# A nanobody on bacterial cytidine deaminase, change by change

The target is a bacterial cytidine deaminase, an enzyme that converts cytidine to uridine. The binder is a nanobody, a single antibody domain that meets its target mainly through three loops, CDR1 to CDR3. Everything said here about structure and binding comes from computational prediction; nothing was measured. Residues are numbered sequentially along each chain as shown.

Target sequence: MNSPPRPDLDQLLAAARSVRRPLTLPRDCFAGKVGAALVTAEGDLFTGVNLDLACGIGFCAEHSAVAEMLKTHQTRVVAVAAVGRRGVLPPCGRCRELLIQIDPANANAEVLVAPGQTVPLGELLPRHWYPSEADAEA

Starting nanobody: EVQLQASGGGLVQPGGSLRLSCAASGITSSDFLVSWYRQAPGKQREVVATINPDGGTAYQDSVEGRFTISRDMAKNTVYLQMNSLKPEDTAVYFCNALRPRRATLNYWGQGTQVTVSS

Predicted structure:
């Protein structure tokens, strides 16, 4: 069987960049200053943009990409990238937490932290507060 | 059968222009993330420009302002207009079409050579 290869890191980054289209909203609020993309274990690609409003209202681009993925009931992410104005943007702590909580296997997701450089999500959440499944059952 | 046919390459002087075409058959290219990649001898393949199904575009920093990616839905073709060409743009250029929500649908065209020299 000769299936096409799954999206590689360059395609992931290109997808994230292609949705980064800053939109000015009223009262100097913004959407889309950050674009994100993720690839699932099934090989599907989802994208998202951030929202930045007053009063702490908003979400990271990774949040909206995950929300799109969850509409298909997929939870396993194998790679994720985000881009801002200056290029690759590692996920903030809330996005790291989001990814690990939707599926423990996402500890193995490759997170793009710099051009051509990935780190497993689990290494970005050292001494995590949420017990592993093995620890919880012990 | 899905085919992406890249064409429009050639030899051009520095400062010149070329337009590359990626003609798709067997798919509707507007459903796909379509990217132009290039590979120079002895170097890794790199993404140059991308157009997504919503019409959003992205460019590598070194070509932004000089290259423009666009789509002609009637011809099912994606173009890369390359202006102000430099010797460092010399490479084989490839098009790729990836359907985001079915990324097993990931197709590559054959390359077209672009050479920029005096």
């Amino acid at each position: 069987m000769n299936s096409p290869p799954r999206p590689d890191l360059d395609q992931l980054l290109a997808a994230a960049r292609s949705v980064r289209r800053p939109l000015t909203l009223p009262r100097d609020c913004f959407a889309g200053k950050v674009g994100a993309a993720l690839v699932t274990a099934e090989g599907d690609l989802f994208t998202g943009v951030n929202l930045d409003l007053a009063c702490g209202i908003g979400f990271c681009a990774e949040h909206s990409a995950v929300a799109e993925m969850l509409k298909t009931h997929q939870t396993r992410v194998v790679a994720v990238a985000a881009v801002g104005r200056r290029g690759v943007l590692p996920p903030c702590g809330r996005c790291r937490e989001l990814l690990i909580q939707i599926d423990p296997a996402n500890a193995n997701a490759e997170v793009l932290v710099a051009p051509g450089q990935t780190v497993p999500l689990g290494e970005l959440l050292p001494r995590h507060w949420y017990p592993s499944e093995a620890d919880a059952e012990a | 059968e899905v085919q992406l046919q890249a064409s429009g390459g050639g030899l051009v002087q520095p400062g010149g222009s070329l337009r590359l075409s990626c003609a798709a058959s067997g798919i509707t290219s507007s459903d796909f993330l379509v990217s132009w990649y290039r590979q120079a001898p002895g170097k890794q393949r790199e993404v140059v420009a991308t157009i997504n199904p919503d019409g959003g575009t992205a460019y590598q920093d070194s070509v932004e302002g000089r290259f423009t990616i666009s789509r002609d839905m009637a011809k099912n073709t994606v173009y890369l207009q390359m202006n102000s060409l430099k010797p460092e743009d010399t490479a084989v250029y490839f098009c790729n079409a990836l359907r985001p929500r079915r990324a097993t649908l990931n197709y590559w065209g054959q390359g077209t050579q672009v050479t920029v020299s005096s």

In the starting model, the nanobody sits on a target helix (Asp10 to Ser18), the loop before it (Pro5 to Asp8) and a nearby strand (Gly43 to Phe46). CDR1 contributes Leu33, which rests on target Ala15. In CDR2, Thr50 lies against Ala14, Ala58 against Arg17, and the Asn52 side chain hydrogen-bonds to Ser18, both to its backbone and to its side chain. CDR3 covers the loop and strand: Asn96 hydrogen-bonds to Gln11, Leu98 meets Pro7, Pro100 pairs through its backbone with Leu45, and Arg101 forms a salt bridge with Glu68. Ala103 and Asn106 add contacts around Pro5, Pro7, Gln11 and Asp44. From the framework, Arg45 forms a salt bridge with Asp8.

This is the first parent sequence. A design that ranks higher replaces it; otherwise it stays.

## A58D with N96S

Two changes come together. In CDR2, Ala58 is a small residue lying against target Arg17. In CDR3, the Asn96 side chain hydrogen-bonds to target Gln11.

The design ranks far lower than the parent sequence, which is kept. The model no longer places either residue reliably on the target. An aspartate near Arg17 might look attractive on charge alone, but no such benefit appears. With both positions altered, the loss can't be assigned to one of them.

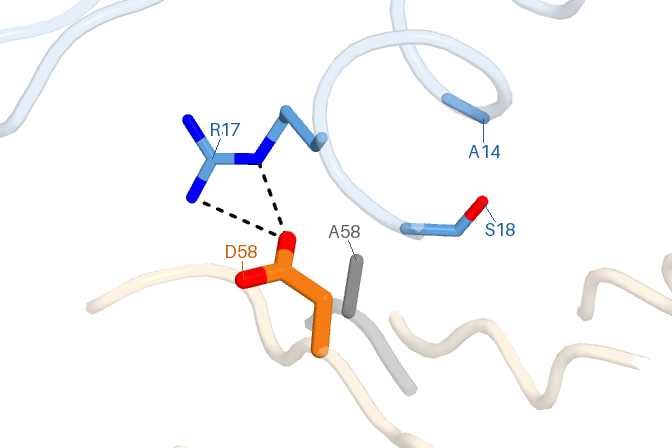
Close-up of A58D with target residues Ala14, Arg17 and Ser18; the old side chain is gray, the new one orange and the target's residues blue. Each close-up shows one of several predicted models, with close polar atoms joined by dashes; the text goes by what most predictions agree on, which may be fewer bonds.

## D54E with P100E

Asp54 in CDR2 comes only marginally near target Arg21. Pro100 in CDR3 lies against target Leu45 and shares a backbone-to-backbone hydrogen bond with it.

This pair is predicted to be neutral, and the parent sequence stays. Glu54 has no lasting contact, while Glu100 keeps both the backbone hydrogen bond and the packing on Leu45. The likely reason is that the key contact at position 100 comes from the backbone, which a new side chain need not disturb.

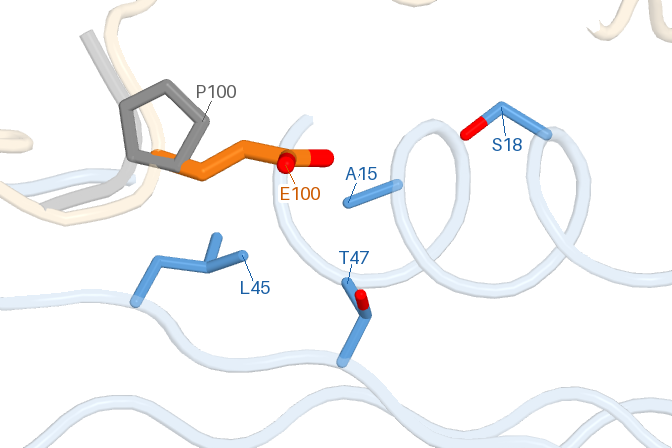
Close-up of P100E with target residues Ala15, Ser18, Leu45 and Thr47.

## G56E with R102Y

Gly56 in CDR2 has slight contact with target Ser18 and Arg21. Arg102 in CDR3 just reaches target Asp44.

The modelled interface deteriorates, and the parent sequence is retained. The nanobody settles differently on the target. Glu56 gains a salt bridge with Arg21, as does the neighboring Asp54, and Tyr102 lies on Thr72. In exchange, Thr50 leaves Ala14, and Asn52 loses its packing on Ser18 and its hydrogen bond to that side chain. The new charge pairs apparently don't repay what the shift costs, though the two changes can't be separated.

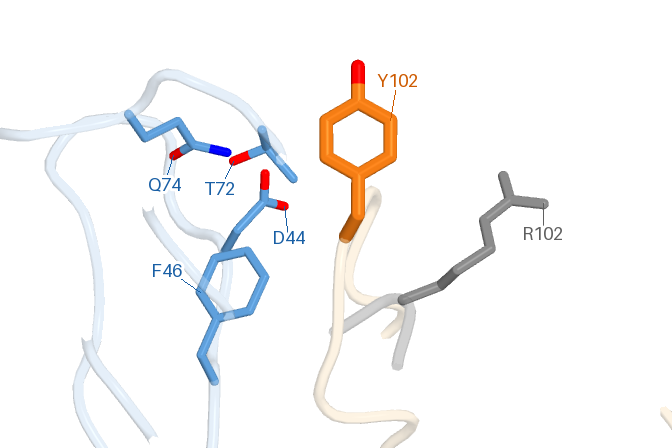
Close-up of R102Y, with the old binder laid onto the new pose, and target residues Asp44, Phe46, Thr72 and Gln74.

## S35Y

Ser35, at the end of CDR1, is a small polar residue with only marginal contact with target Ala14.

The modelled interaction gets stronger, and S35Y is carried forward into the parent sequence. The Tyr35 side chain hydrogen-bonds to the backbone of Gln11 and packs on both Gln11 and Ala14. The salt bridge between binder Arg45 and target Asp8 disappears, yet the design still ranks higher. A plausible reading is that the large aromatic ring covers the helix while its hydroxyl satisfies a polar group there.

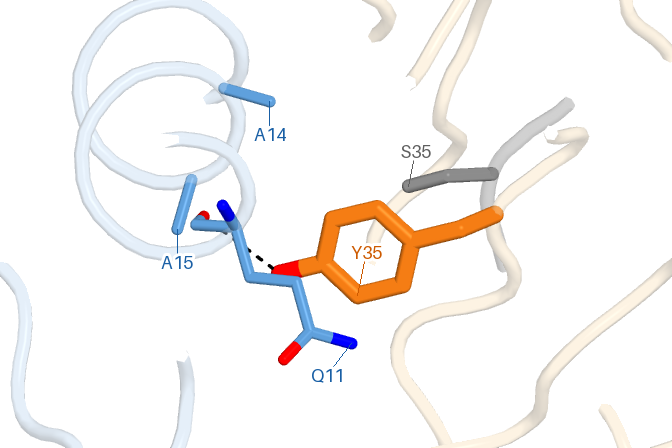
Close-up of S35Y with target residues Gln11, Ala14 and Ala15.

## R102N

In the updated parent sequence, Arg102 contacts target Asp44 through a hydrogen bond from its own backbone, not from its charged side chain.

The change is predicted to be tolerated, with no real difference in rank, so Arg102 stays. Asn102 makes the same backbone hydrogen bond. Elsewhere, backbone hydrogen bonds from Tyr59 to Arg17 and from Ala103 to Asp44 are lost, as is the salt bridge between Arg101 and Glu68. The preserved contact at position 102 fits the neutral result, but the contacts don't show what offsets the losses.

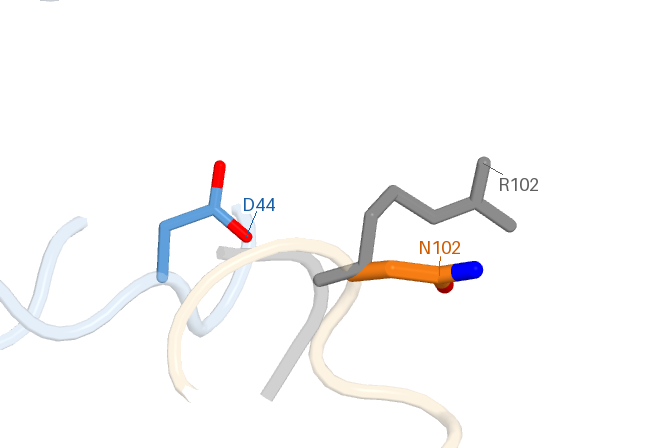
Close-up of R102N with target residue Asp44.

## G56L

Gly56 is tested again, this time alone. It has no side chain and only brushes target Ser18 and Arg21.

The change is predicted to be strongly damaging, and the parent sequence stands. Leu56 does pack on Arg21, and Leu98 gains contact with Gln11. But nearby Asn52 loses its packing on Ser18 and its hydrogen bond to the Ser18 backbone, and Arg101 loses its salt bridge with Glu68. Leucine's bulk probably disturbs the contacts around Ser18, and its greasy side chain offers the charged Arg21 little in return.

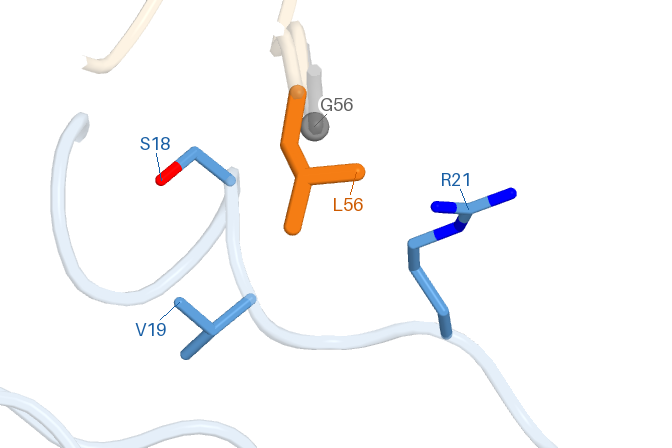
Close-up of G56L with target residues Ser18, Val19 and Arg21.

## L98Y

Leu98 in CDR3 places a hydrophobic side chain against target Pro7.

With tyrosine, the design ranks lower, and Leu98 is kept. On paper the new residue does more: it packs on Arg6 as well as Pro7, and its side chain hydrogen-bonds to the backbone of Gly43. These added contacts don't explain the result. They are a reminder that a longer contact list need not mean a better predicted interface.

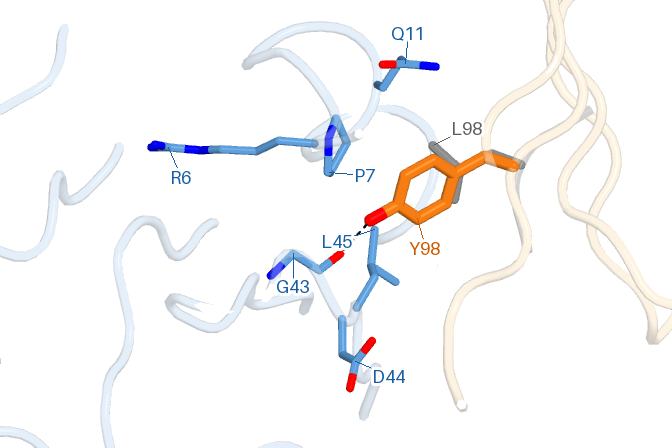
Close-up of L98Y with target residues Arg6, Pro7, Gln11, Gly43, Asp44 and Leu45.

## N52S

Asn52 in CDR2 packs on target Ser18 and hydrogen-bonds to both its backbone and its side chain. Serine is also polar, but shorter.

The modelled interaction gets weaker, and the parent sequence is unchanged. Ser52 has only slight contact with Ser18, and both hydrogen bonds are gone. Serine is probably too short to replace the asparagine amide here, even though it can form hydrogen bonds in principle.

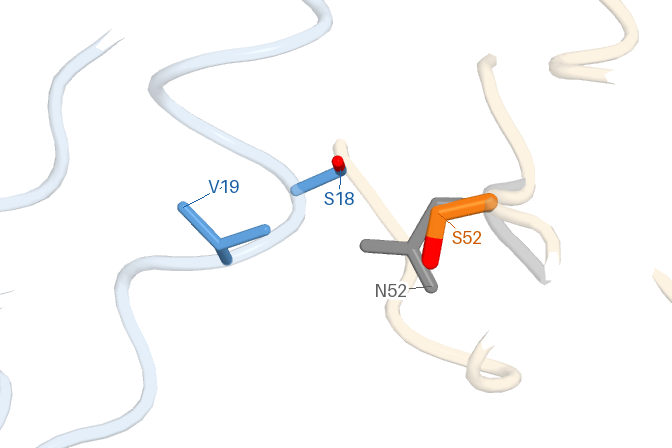
Close-up of N52S with target residues Ser18 and Val19.

## Y35S with T104G

Here Tyr35 returns to the original serine, giving up a side chain that packs on Gln11 and Ala14 and hydrogen-bonds to the Gln11 backbone. In CDR3, Thr104, which lies close to target Pro5 and Gly43 with little real contact, becomes glycine.

The pair is predicted to be deleterious, so neither change is adopted. Ser35 has no lasting contact, and Gly104 only grazes Pro4 and Pro5. Leu98 gains packing on Gln11, which isn't enough to compensate. Losing the tyrosine's contacts is a likely contributor, but the share due to T104G remains unknown.

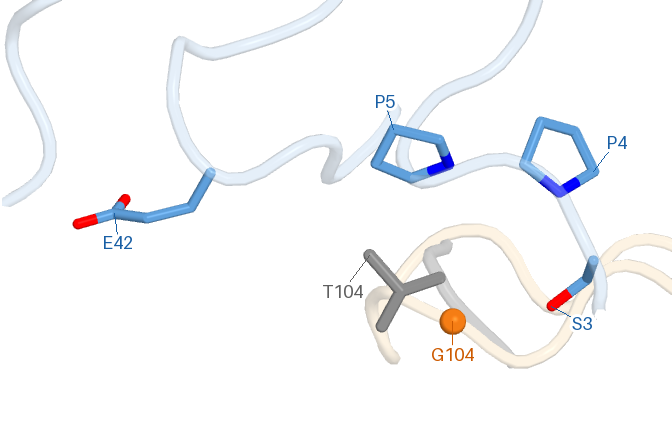
Close-up of T104G with target residues Ser3, Pro4, Pro5 and Glu42.

## A58E

In the current parent sequence, Ala58 packs on target Ala14, Arg17 and Ser18. Glutamate would bring length and a negative charge close to Arg17.

The modelled interface deteriorates sharply, and alanine stays. Glu58 has no dependable placement on the target. The potential attraction to Arg17 again brings no predicted gain; a larger, charged side chain may simply suit this closely packed spot poorly.

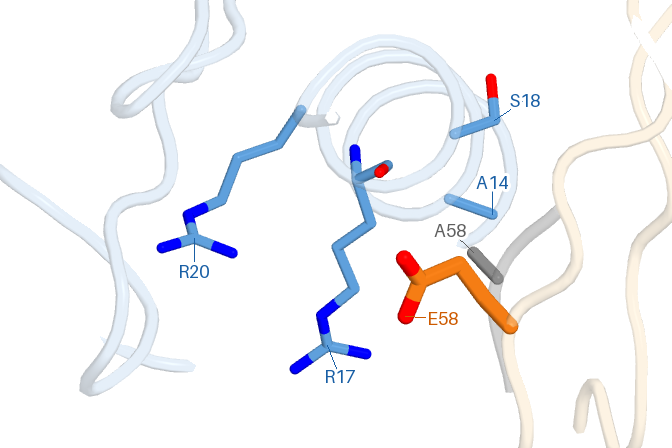
Close-up of A58E with target residues Ala14, Arg17, Ser18 and Arg20.

## F32Y with A103V

Phe32 in CDR1 has no lasting contact with the target. Ala103 in CDR3 makes a backbone hydrogen bond to target Asp44, and its side chain is small.

Together the changes are predicted to be beneficial, and both enter the parent sequence. Tyr32 still has no steady target contact. Val103 packs on Arg6, Pro7 and Gly43 and pairs with Gly43 backbone to backbone. Around it, Arg101 packs on Asp44, Arg102 gains a backbone pairing with Gly43, and Thr104 packs on Pro5, while the Arg101 salt bridge with Glu68 is lost. The contacts point toward valine's extra hydrophobic surface, but an indirect effect of F32Y can't be excluded.

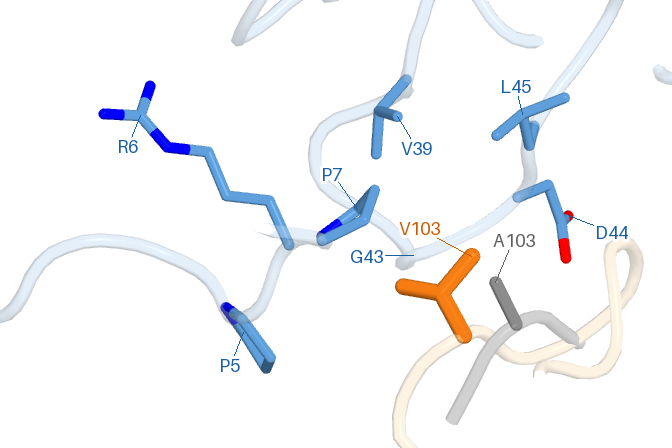
Close-up of A103V with target residues Pro5, Arg6, Pro7, Val39, Gly43, Asp44 and Leu45.

## Y35G with N52D

Two residues facing the helix change at once: Tyr35, which covers Gln11 and Ala14 and bonds to the Gln11 backbone, and Asn52, with its packing and paired hydrogen bonds at Ser18.

The design ranks far lower, leaving the parent sequence as it was. The nanobody shifts on the target. Gly35 makes no steady contact; Asp52 exchanges its Ser18 contacts for a salt bridge with Arg21. Arg45 regains its salt bridge with Asp8, but Tyr37 loses hydrogen bonds to Asp8 and Gln11. Two new salt bridges evidently don't make up for the disrupted helix contacts, and the separate costs of the changes are unresolved.

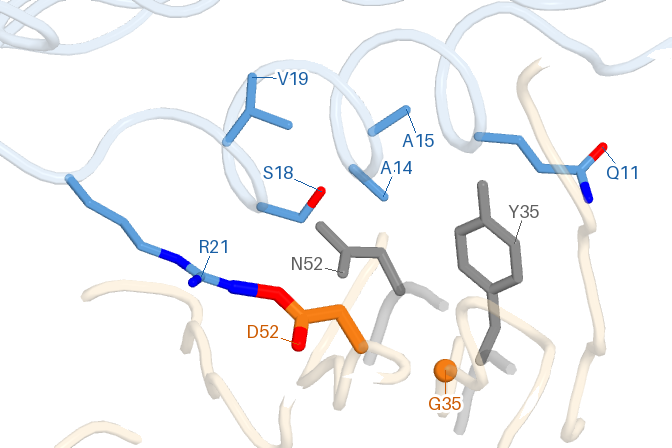
Close-up of N52D and Y35G with target residues Gln11, Ala14, Ala15, Ser18, Val19 and Arg21.

## T104G on its own

Thr104 now packs on target Pro5, beside the newly introduced Val103. Glycine removes its side chain.

This single change is predicted to be highly damaging, and threonine is retained. Gly104 keeps only a trace of contact with Pro5. Its neighbors suffer too: Val103 no longer packs on Arg6 or Pro7, and Arg102 loses its backbone pairing with Gly43. Glycine's lack of a side chain, and the looser backbone that often comes with it, may unsettle this part of CDR3.

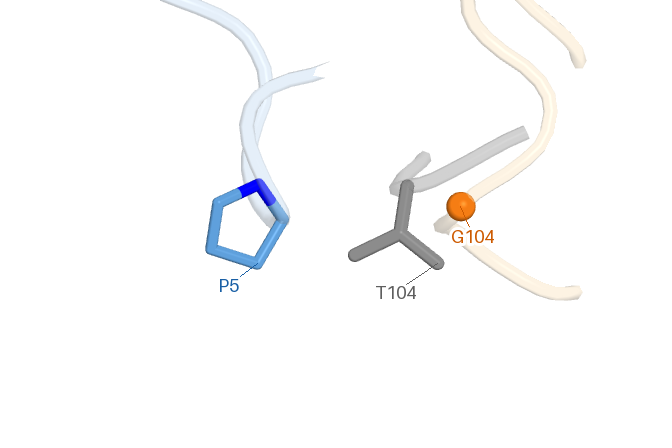
Close-up of T104G with target residue Pro5.

## R102N in the updated parent sequence

The same change returns in a new setting. Arg102 now makes two backbone contacts, one with the backbone of target Gly43 and one with Asp44.

This time the design ranks higher, and R102N joins the parent sequence. Asn102 keeps both hydrogen bonds, and the listed contacts are otherwise unchanged, so they don't explain the gain. What can be said is that the arginine side chain isn't needed for these contacts, and that the value of a change can depend on the sequence around it.

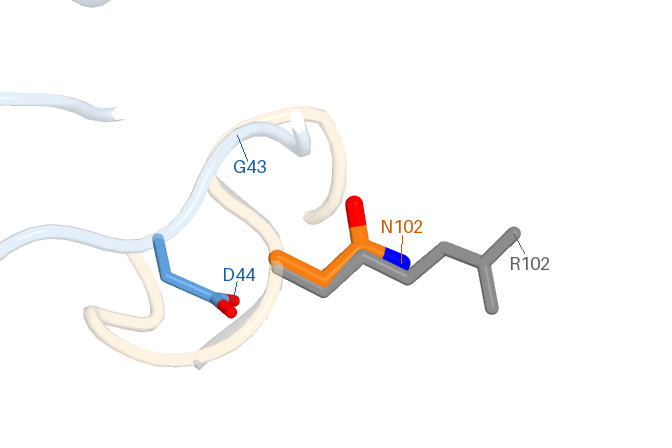
Close-up of R102N with target residues Gly43 and Asp44.

## N52T

Asn52 still packs on Ser18 and hydrogen-bonds to its backbone and side chain. Threonine keeps a hydroxyl but has no amide.

The modelled interaction gets much weaker, and asparagine remains. Thr52 has only faint contact with Ser18, and Leu33 loses its packing on Leu45. Arg101 gains a hydrogen bond to the Leu45 backbone, without rescuing the design. As with serine, a hydroxyl seems a poor substitute for the amide.

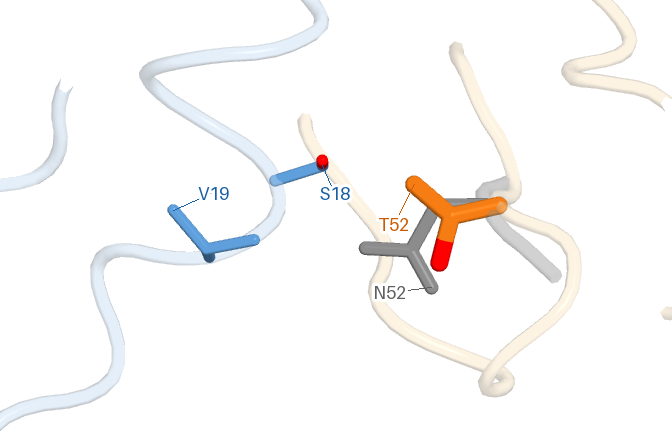
Close-up of N52T with target residues Ser18 and Val19.

## G56S with R101K

Gly56 lies near target Ser18 with little contact. Arg101 in CDR3 packs on target Asp44. Serine is a small addition, and lysine preserves the positive charge.

Even so, the pair is predicted to be severely deleterious, and the parent sequence is kept. Ser56 makes only slight contact with Ser18 and Arg21, and Lys101 barely reaches Gly43 and Asp44. Thr50 also leaves Ala14, and Asn52 loses its packing on Ser18. Keeping the charge at position 101 doesn't preserve arginine's packing, but which change does more harm is unclear.

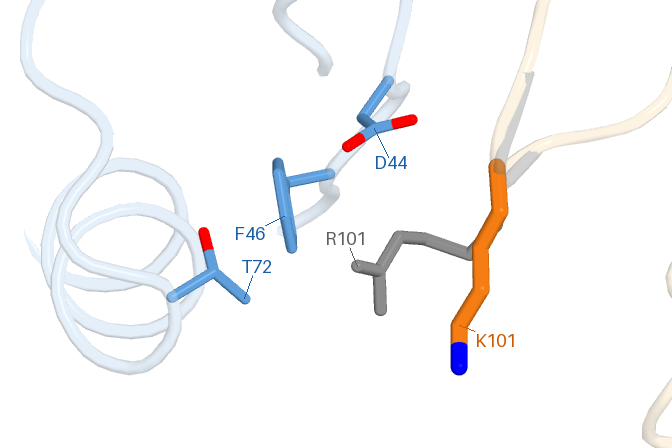
Close-up of R101K with target residues Asp44, Phe46 and Thr72.

## Y35S with N102L

Tyr35 again becomes serine, putting its Gln11 and Ala14 contacts at risk. Asn102, which bonds through its backbone to Gly43 and Asp44, becomes leucine.

The modelled interface deteriorates badly, and neither change is carried forward. The nanobody shifts: Ser35 has little contact with Ala14, while Leu102 loses both backbone hydrogen bonds and only skims Phe46 and Thr72. Val47 and Thr50 also lose their packing on Asp10 and Ala14. Loss of the tyrosine's contacts fits the decline, but leucine's part can't be isolated.

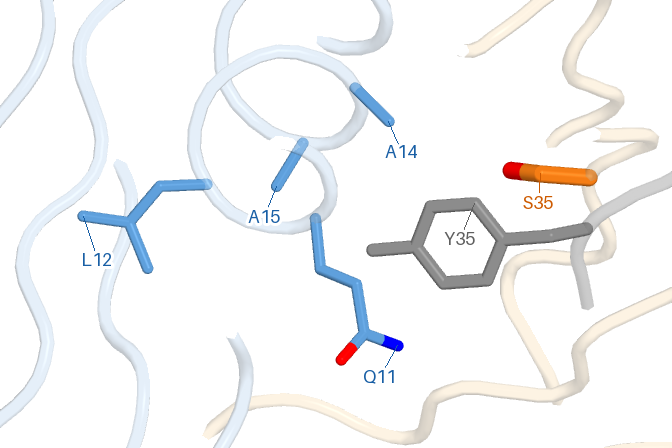
Close-up of Y35S with target residues Gln11, Leu12, Ala14 and Ala15.

## The best design

The best design carries F32Y, S35Y, R102N and A103V, and it ranks far higher than the starting nanobody.

Best nanobody: EVQLQASGGGLVQPGGSLRLSCAASGITSSDYLVYWYRQAPGKQREVVATINPDGGTAYQDSVEGRFTISRDMAKNTVYLQMNSLKPEDTAVYFCNALRPRNVTLNYWGQGTQVTVSS

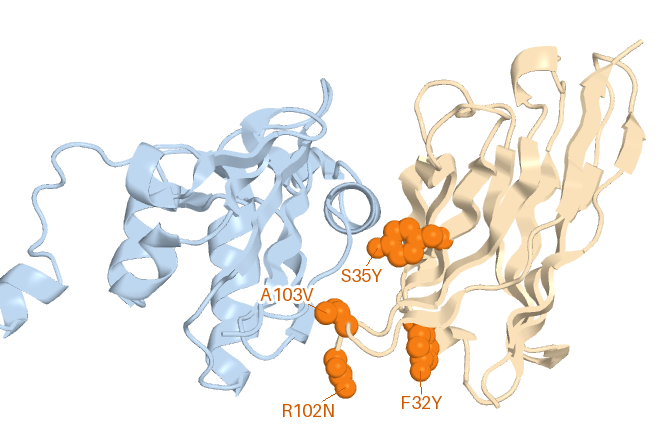
The whole final complex, with the target in pale blue, the binder in pale orange and the side chains that differ from the start as orange spheres.

## What this target wants from a binder

The predictions favor a binder that covers the helix from Asp10 to Ser18 while CDR3 runs along the Pro5 to Pro7 loop and the strand at Gly43 to Leu45.

On the helix, position 35 favors a tyrosine, which combines aromatic surface with a polar tip; serine ranks lower, and glycine fares badly in company with N52D. Position 52 favors asparagine for Ser18: serine and threonine are both predicted to be worse, and aspartate fails alongside Y35G. Position 58 favors a small alanine. Glutamate is strongly disfavored there, and aspartate does no better alongside N96S, despite nearby Arg17. Position 56 seems best left as glycine: leucine alone is damaging, while glutamate and serine appear only in losing pairs.

In CDR3, position 98 favors leucine against Pro7, and position 104 favors threonine over glycine, most clearly once Val103 is present. Valine at 103 is promising, though its benefit is not separated from that of F32Y. Position 102 works mainly through its backbone, and asparagine is favored in the later sequence; tyrosine and leucine both appear in losing pairs. Position 100 also relies on its backbone, and glutamate is tolerated there together with D54E. Arginine at 101 is worth keeping, although the evidence against lysine is shared with G56S.

The broader caution concerns charge. New salt bridges with Arg21 appear in designs that rank lower, while the bridges to Asp8 and Glu68 are lost in designs that rank higher. For this site, the predictions favor well-fitted packing and preserved hydrogen bonds over adding charge pairs or simply collecting more contacts.